# Design review: a minibinder for Immunity protein 8

The starting design was a 72-residue minibinder that laid two helices against a mostly helical surface of Immunity protein 8 from Nitrobacteraceae.

Target sequence: MSEEAPSYVGPHEGREFDLMIAGQKHLSMFVFEGSEKYTDYPDPRFDEFVANGRFVKAEKIEKYTLSNGRELSTRYVLYADAQEAWRIPAMLMVQSLYLTLLPGRRPDLERVIGELLGYDRADVEQFITWLRQP

Starting binder sequence: MSLKERKKFLQGLLAFPNEKLKEFNDILDYLSKFGGSKGDKEYMRILRLFRAAIKMRKKELRQMLREVEAKM

Predicted starting complex, target first:
């Protein structure tokens, strides 16, 4: 019946901080697109816990030059439980692979992304099923 | 795009998985020698999954290249 994509807004959107404080999520990534929008901010409540060492933060800015010479940028802001800080370089690596090398539908990488972000396995598999539809 | 141009394009694309495989192998080698934490082991597990995906992409590109070469 519905052949439209389920909303890929991430099942944790709006709840990332609360889920991480509750110990139900160990990594969040926020993506801001557009040129030079460094003032966008995901959730100010993270700052206290980065300061006290419970969370770690990383930022990455990737800049792209379009064929017409314009520069665009994408800003990634990541927070992880300090005891699972390894999730940050893993998430940045998979994002880089998707953007530069592994086009198309990659179920194995979507499962890794879901694991890193703490998504429910059923939600990940539903999304993968939708991605593989002809 | 001509077959000659497509061949050259595919040959150029093969540099990317080769570079990433080298990077992954270097990181995995370092962690196998100097890592040991639970976090290091989890990161290595994920890197091996990434490496497998890159190896598959390289195989796909080589097959495309062989198909172009067969038409020339």
């Amino acid at each position: 019946m519905s052949e439209e994509a389920p909303s890929y807004v991430g099942p944790h959107e709006g709840r990332e901080f609360d889920l991480m404080i509750a110990g139900q999520k160990h990594l969040s990534m926020f993506v801001f697109e557009g040129s030079e929008k460094y003032t966008d901010y995901p959730d100010p409540r993270f700052d206290e816990f980065v300061a006290n060492g419970r969370f770690v933060k990383a930022e990455k800015i990737e800049k792209y030059t379009l064929s017409n010479g314009r520069e665009l940028s994408t800003r990634y802001v990541l927070y992880a439980d300090a005891q699972e800080a390894w999730r940050i370089p893993a998430m940045l690596m998979v994002q880089s692979l998707y953007l530069t090398l592994l086009p198309g539908r990659r179920p194995d990488l979507e499962r890794v992304i879901g694991e890193l972000l703490g998504y429910d396995r059923a939600d990940v598999e539903q999304f993968i099923t939708w991605l593989r539809q002809p | 795009m001509s077959l000659k141009e497509r061949k050259k394009f595919l040959q150029g694309l093969l540099a990317f998985p080769n570079e990433k495989l080298k990077e992954f192998n270097d990181i995995l080698d370092y962690l196998s020698k100097f890592g040991g934490s639970k976090g290091d082991k989890e990161y290595m597990r994920i890197l091996r999954l990434f490496r497998a995906a890159i190896k598959m992409r390289k195989k796909e590109l080589r097959q495309m290249l062989r198909e172009v070469e067969a038409k020339m």

On the binder's first helix, Phe16, Lys20 and Phe24 covered target Met93, Leu97 and Leu101. The second helix ran from target Trp86, across a hydrophobic patch around Val94 and Leu109, to the loop carrying Arg106. Salt bridges joined binder Arg45 to target Glu115 and binder Glu60 to target Arg106.

All structures and binding effects here, however plausible, were computed rather than measured. Each variant was ranked against the template, meaning the best design up to that point.

## Phe50Ile

Binder Phe50, in the second helix, touched target Ala90, Met93, Val94, Leu97, Leu109 and Val112. The predicted effect of Phe50Ile on binding was strongly favorable, and the variant became the template.

Isoleucine kept only target Val94, Leu109 and Val112, and binder Glu42 no longer sat near the like charge of target Glu115. The rigid ring may have fitted this patch poorly, with a more compact hydrophobic side chain letting the helix settle.

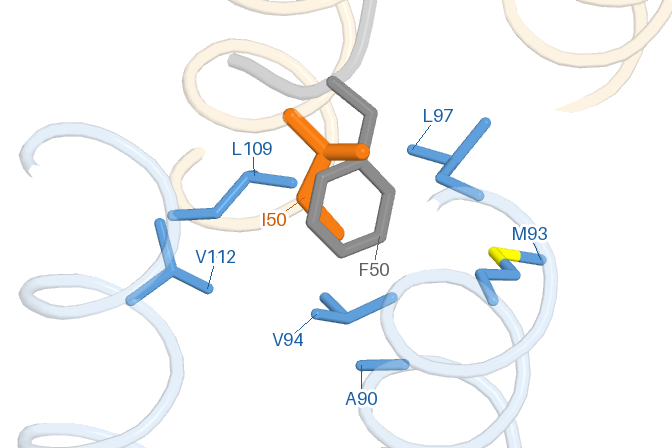
Phe50Ile, with the old side chain gray, the new one orange, and target residues including Met93, Val94, Leu109 and Val112 blue. The close-ups each come from a single predicted structure, whose polar contacts are dashed; the text counts only contacts that most of the models share.

## Phe24Val+Glu42Arg

Binder Phe24 rested on target Met93, while Glu42 lay against target Trp86, near the like-charged Glu84. Once both changes were introduced, the modelled interaction strengthened, and both were carried forward.

Val24 still met target Met93, now joined by binder Glu23 and Ile50. Arg42 formed a salt bridge with target Glu84 but also approached Arg87. A smaller residue at 24 may have let the helices close around Met93, although neither change was isolated.

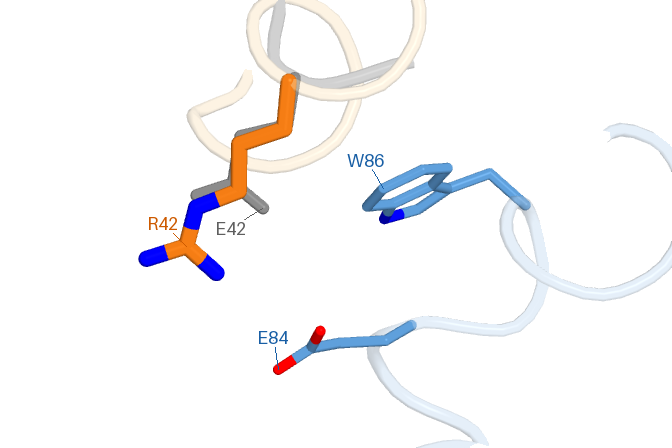
Glu42Arg beside target Glu84 and Trp86.

## Lys20Arg+Ile50Val+Arg57Ala

Binder Lys20 hydrogen-bonded to target Ser96 and touched Leu97, and Ile50 met target Met93 and Val94. Arg57 lay along the target loop, bonding to the Leu101 backbone. With these changes in the binder, predicted affinity fell sharply, and the template stood.

Both hydrogen bonds disappeared, and Val50 only grazed the hydrophobic patch. An underfilled center and a looser hold on the loop could each have contributed.

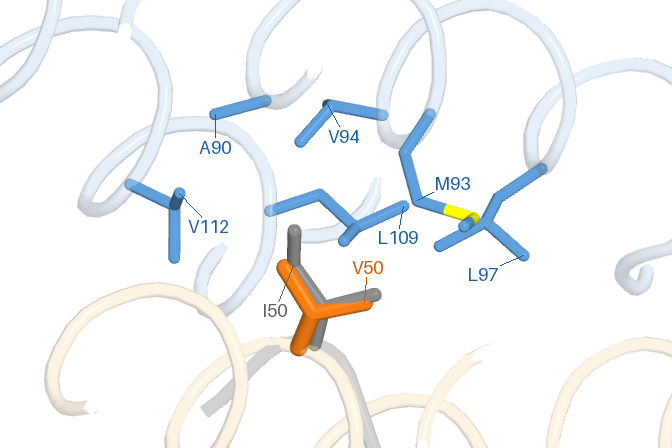
Ile50Val among target Met93, Val94, Leu97 and Val112.

## Pro17His+Arg42Glu+Ala53His

Binder Pro17 touched target Leu101, Arg42 paired with target Glu84, and Ala53 sat on target Leu109. The variant was predicted to leave the binder better able to bind, and it became the template, with glutamate back at 42.

His17 met target Thr100, and His53 hydrogen-bonded to target Asp108 while keeping Leu109. Binder Leu13 and Phe16 gained contact with target Thr100 and Ser96, respectively. Together these gains apparently outweighed the loss of the salt bridge and of the hydrogen bonds from binder Lys20 and Arg57.

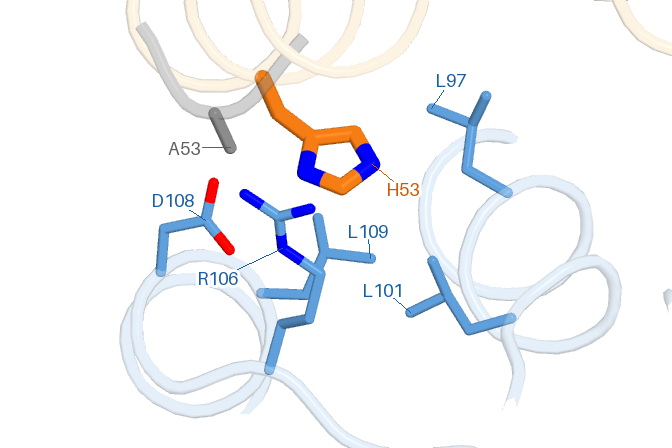
Ala53His near target Arg106, Asp108 and Leu109.

## Phe9Met+Gln11Glu+Gly39Gln

Binder Phe9 and Gln11, in the first helix, had no lasting contact with the target, and Gly39, in the second, just brushed target Trp86. The computed effect on binding was about neutral, so the template was kept.

Gln39 reached target Glu84 and hydrogen-bonded to Trp86. A polar contact at the rim may only repay the cost of displacing water.

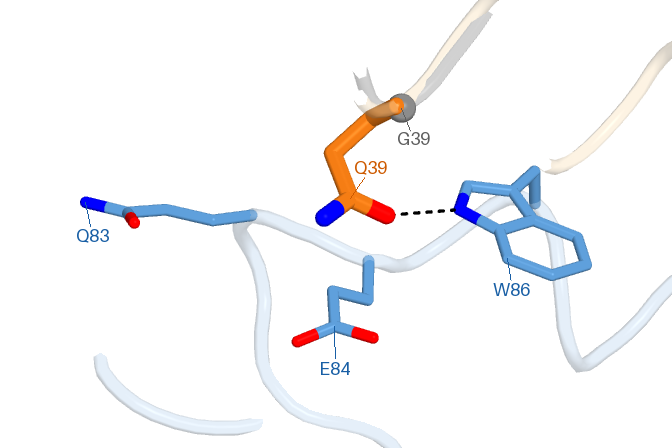
Gly39Gln beside target Gln83, Glu84 and Trp86.

## Phe9Met+Met56Glu+Met64Glu

Binder Met56 skimmed target Arg106, while Phe9 and Met64 had no regular partner on the target. With the changes introduced, the predicted interaction persisted almost unaltered, and they were not adopted.

Glu56 made no salt bridge with target Arg106 despite its opposite charge. These positions were probably too peripheral to matter much.

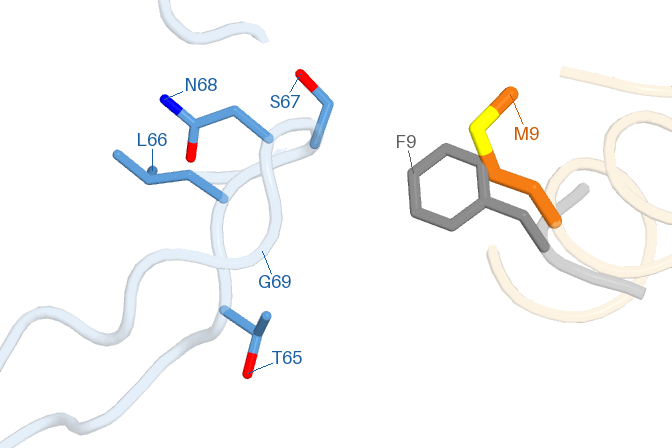
Phe9Met with the target stretch from Thr65 to Gly69.

## Phe16Gln+Ile50Met

Binder Phe16 lay over target Ser96 and Thr100, and Ile50 over target Met93 and Val94. When both changes went in, expected affinity fell, and the template remained.

Met50 spread across target Val94, Leu97, Leu109 and Val112, but Gln16 hardly reached the target, and binder Tyr43 and Ile46 came off target Trp86. Either the missing ring or a helix displaced by the longer methionine could explain the decline.

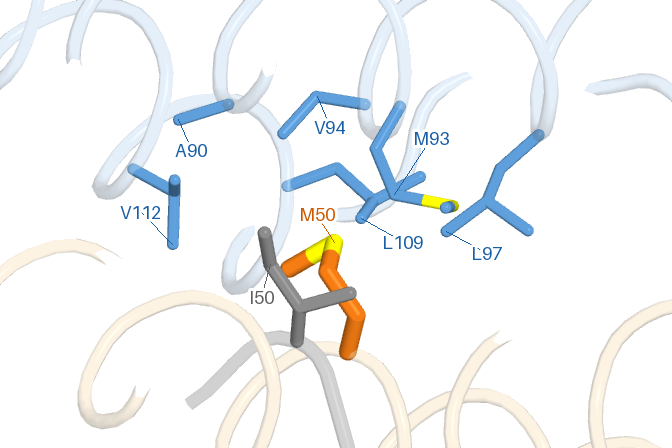
Ile50Met among target Val94, Leu97, Leu109 and Val112.

## Ile46Asn+Ile54Arg

In the binder's second helix, Ile46 leaned on target Trp86 and Glu115, and Ile54 on target Leu97. This variant was predicted to be far less able to bind and was set aside.

It could not be placed reliably on the target, so its contacts were unknown. Burying a polar amide and a charge where isoleucines had been would plausibly be costly.

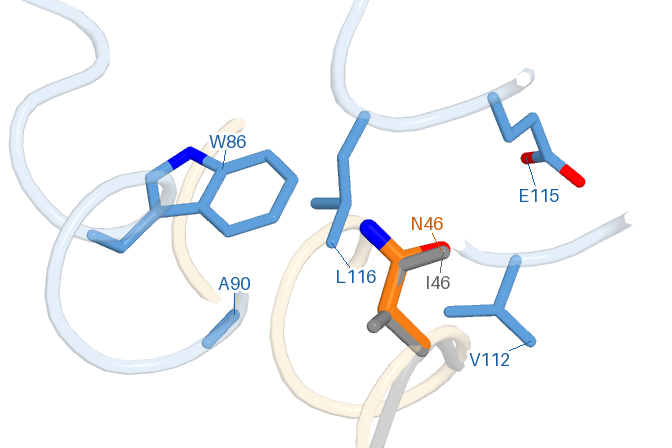
Ile46Asn, overlaid on the template's pose, near target Trp86, Val112 and Glu115.

## Leu13Tyr+Glu23Phe+Tyr43Phe

Binder Leu13 touched target Thr100, Glu23 touched target Met93, and Tyr43 lay against target Trp86 and Ala90. The modelled effect on binding was detrimental, and the changes were dropped.

Each new side chain kept its predecessor's partners, so the contacts did not explain the loss.

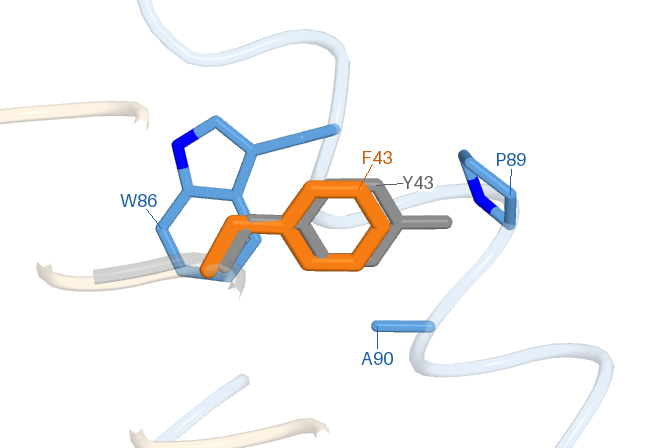
Tyr43Phe beside target Trp86, Pro89 and Ala90.

## Phe9Leu+Gln11Glu+Phe34Asn

Binder Phe9, Gln11 and Phe34 all belonged to the first helix, and none engaged the target consistently. After the changes, the computed interaction stayed much the same, and the template was retained.

The replacements also remained outside the interface, which probably accounted for the tolerance.

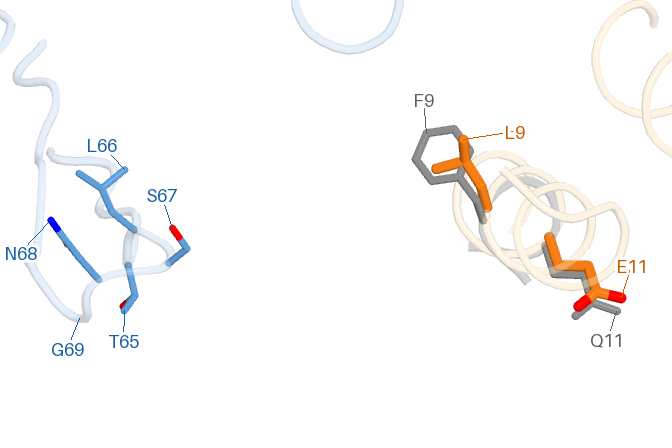
Phe9Leu+Gln11Glu with target residues Thr65 to Gly69.

## Met1Gln+Phe16Tyr+Arg57Asn

Binder Met1 had no stable target contact, Phe16 covered target Ser96 and Thr100, and Arg57 touched target Leu101 near the like-charged Arg106. With these changes in place, predicted affinity fell, so none was kept.

Tyr16 added hydrogen bonds to the side chain and backbone of target Ser96, while Asn57 exchanged target Leu101 for Leu102. Shortening residue 57 or burying the new hydroxyl may have cost more than those bonds returned.

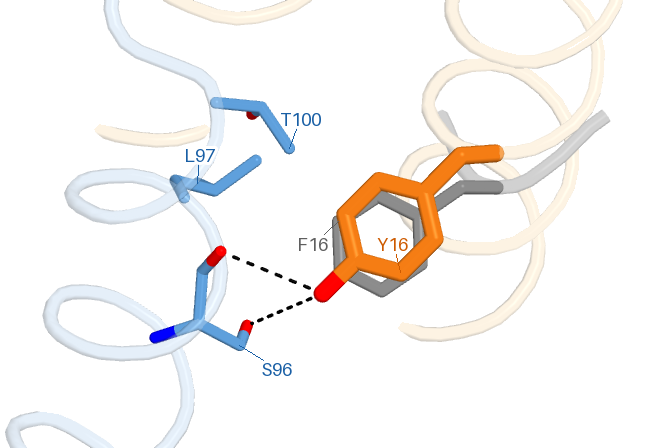
Phe16Tyr beside target Ser96, Leu97 and Thr100.

## His17Trp

Binder His17, in the first helix, rested on target Thr100. His17Trp was predicted to leave the binder less able to bind, and histidine stayed.

Tryptophan reached target Leu97 and Leu101 instead. Although other contacts formed, binder Leu13 left target Thr100, Phe16 left target Ser96, and Glu60 lost its salt bridge to target Arg106. The larger ring seemed to shift the binder into a poorer position.

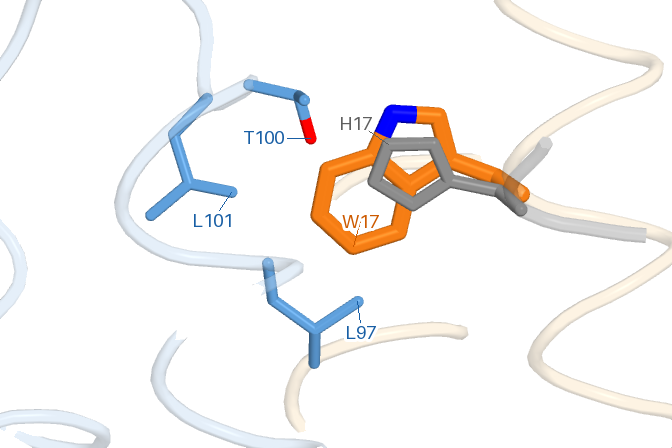
His17Trp near target Leu97, Thr100 and Leu101.

## Gly39Val+Tyr43Met+His53Met

Binder Gly39 grazed target Trp86, and Tyr43 met target Trp86 and Ala90. His53 hydrogen-bonded to target Asp108 while touching Leu109. The predicted effect on binding was strongly detrimental, leaving the template in place.

Met53 touched target Leu97, Asp108 and Leu109 but could not supply the hydrogen bond. Met43 lost target Ala90, and binder Leu49 and Ile50 lost target Val112 and Met93, respectively. The damage may have been spread along the second helix.

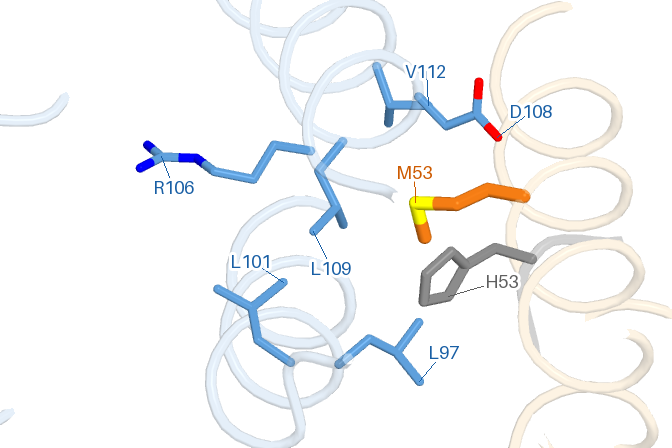
His53Met among target Leu97, Asp108 and Leu109.

## Val24Tyr

Binder Val24 sat against target Met93. Once tyrosine was introduced, the modelled interaction weakened greatly, and valine was retained.

Tyr24 still touched Met93, but binder Phe16, Lys20 and Tyr43 lost target Ser96, Leu97 and Ala90, respectively. A bulky ring here probably propped the binder away from the target, consistent with the earlier gain when Phe24 was replaced.

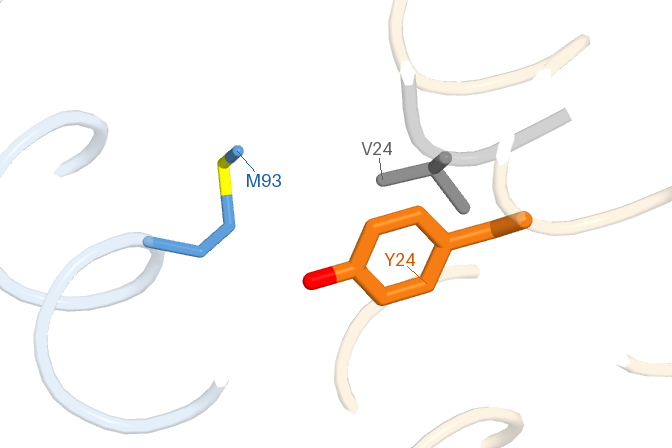
Val24Tyr against target Met93.

## Phe9Ala+Glu42Met

Binder Phe9 lay outside the interface, and Glu42 rested on target Trp86. When both changes were put in, computed affinity roughly held, and the template did not change.

Met42 also lay on Trp86, suggesting that this contact depended more on the side chain's carbon stem than on its charge.

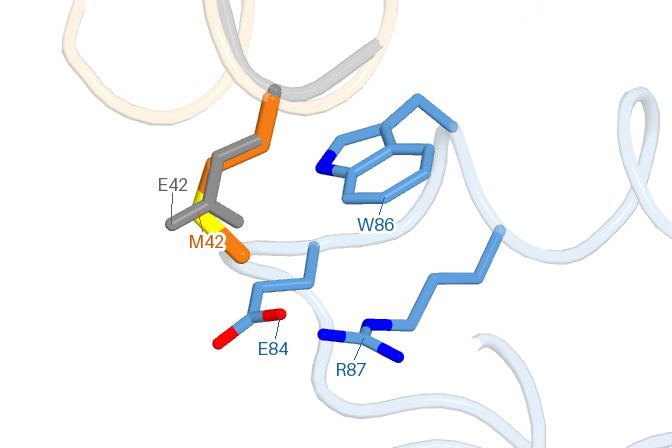
Glu42Met beside target Glu84, Trp86 and Arg87.

## Val24Leu+Glu42Trp+Arg57Asp

Binder Val24, Glu42 and Arg57 touched target Met93, Trp86 and Leu101, respectively. The variant was predicted to be much less able to bind and was not carried forward.

Leu24 and Trp42 kept the same partners, and Asp57 gained a salt bridge to target Arg105 and a hydrogen bond to the Leu102 backbone. However, binder His53 lost its bond to target Asp108, and the first helix's contacts shifted. Added bulk or the new pull on the loop may have unseated the binder.

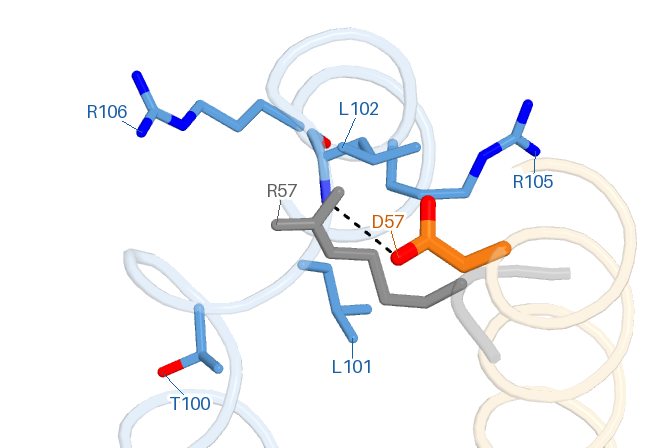
Arg57Asp near target Leu101, Leu102, Arg105 and Arg106.

## Phe16Asn

The ring of binder Phe16 covered target Ser96 and Thr100. With asparagine introduced, the predicted interaction weakened, and phenylalanine was kept.

Asn16 made only glancing contact with target Leu97 and Thr100. The short polar side chain probably could not replace the ring's broad surface, even though binder Leu13 and Arg57 picked up target Leu102.

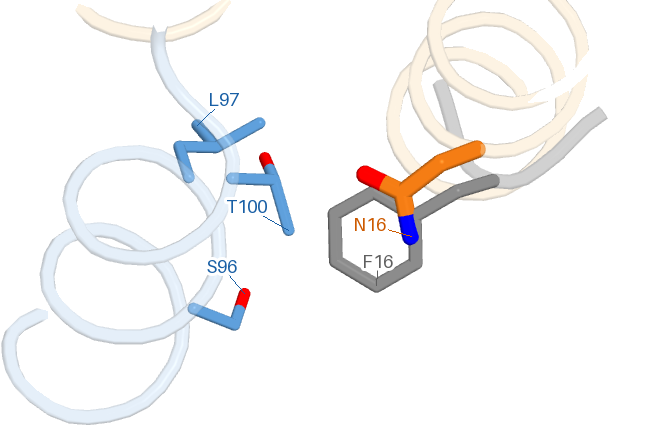
Phe16Asn beside target Ser96, Leu97 and Thr100.

## The final design: Pro17His+Phe24Val+Phe50Ile+Ala53His

The best design overall ranked far above the start in predicted binding, with a confidently modelled interface.

Final binder sequence: MSLKERKKFLQGLLAFHNEKLKEVNDILDYLSKFGGSKGDKEYMRILRLIRAHIKMRKKELRQMLREVEAKM

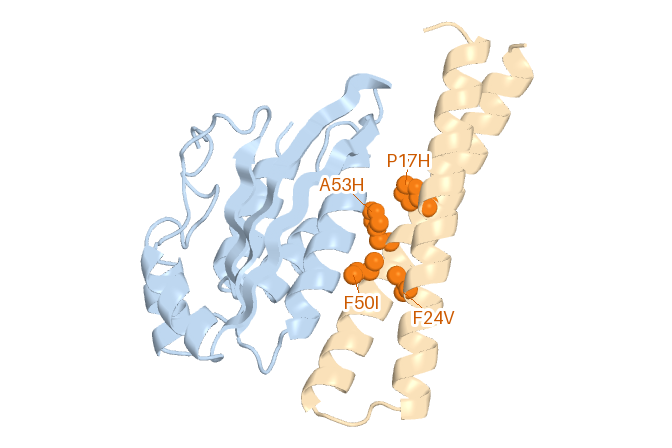
The final complex, with the target pale blue, the binder pale orange, and side chains that differ from the start as orange spheres.

## What this target wants from a binder

The predictions favored compact, branched hydrophobic residues at the center: isoleucine at binder position 50, over target Met93 and Val94, and valine at 24, against Met93. Single changes showed that an aromatic ring fared far worse at either position. Ile46 and Ile54 seemed best kept hydrophobic, though they were only changed together.

Around that center, the predictions favored binder Phe16 and His17 against target Thr100. With less certainty, since they were changed only in combinations, they also favored His53 bonded to target Asp108, Tyr43 on target Trp86 and Ala90, and Arg57 on target Leu101. The salt bridges from binder Arg45 and Glu60 remained in the final design but were never tested directly.

Changes to avoid included extra bulk at binder positions 17 and 24 and a small polar residue at 16. Positions 9, 11, 34, 56 and 64 tolerated the replacements tried. New hydrogen bonds or salt bridges at the rim did not reliably improve predicted binding, especially when established contacts were lost alongside them.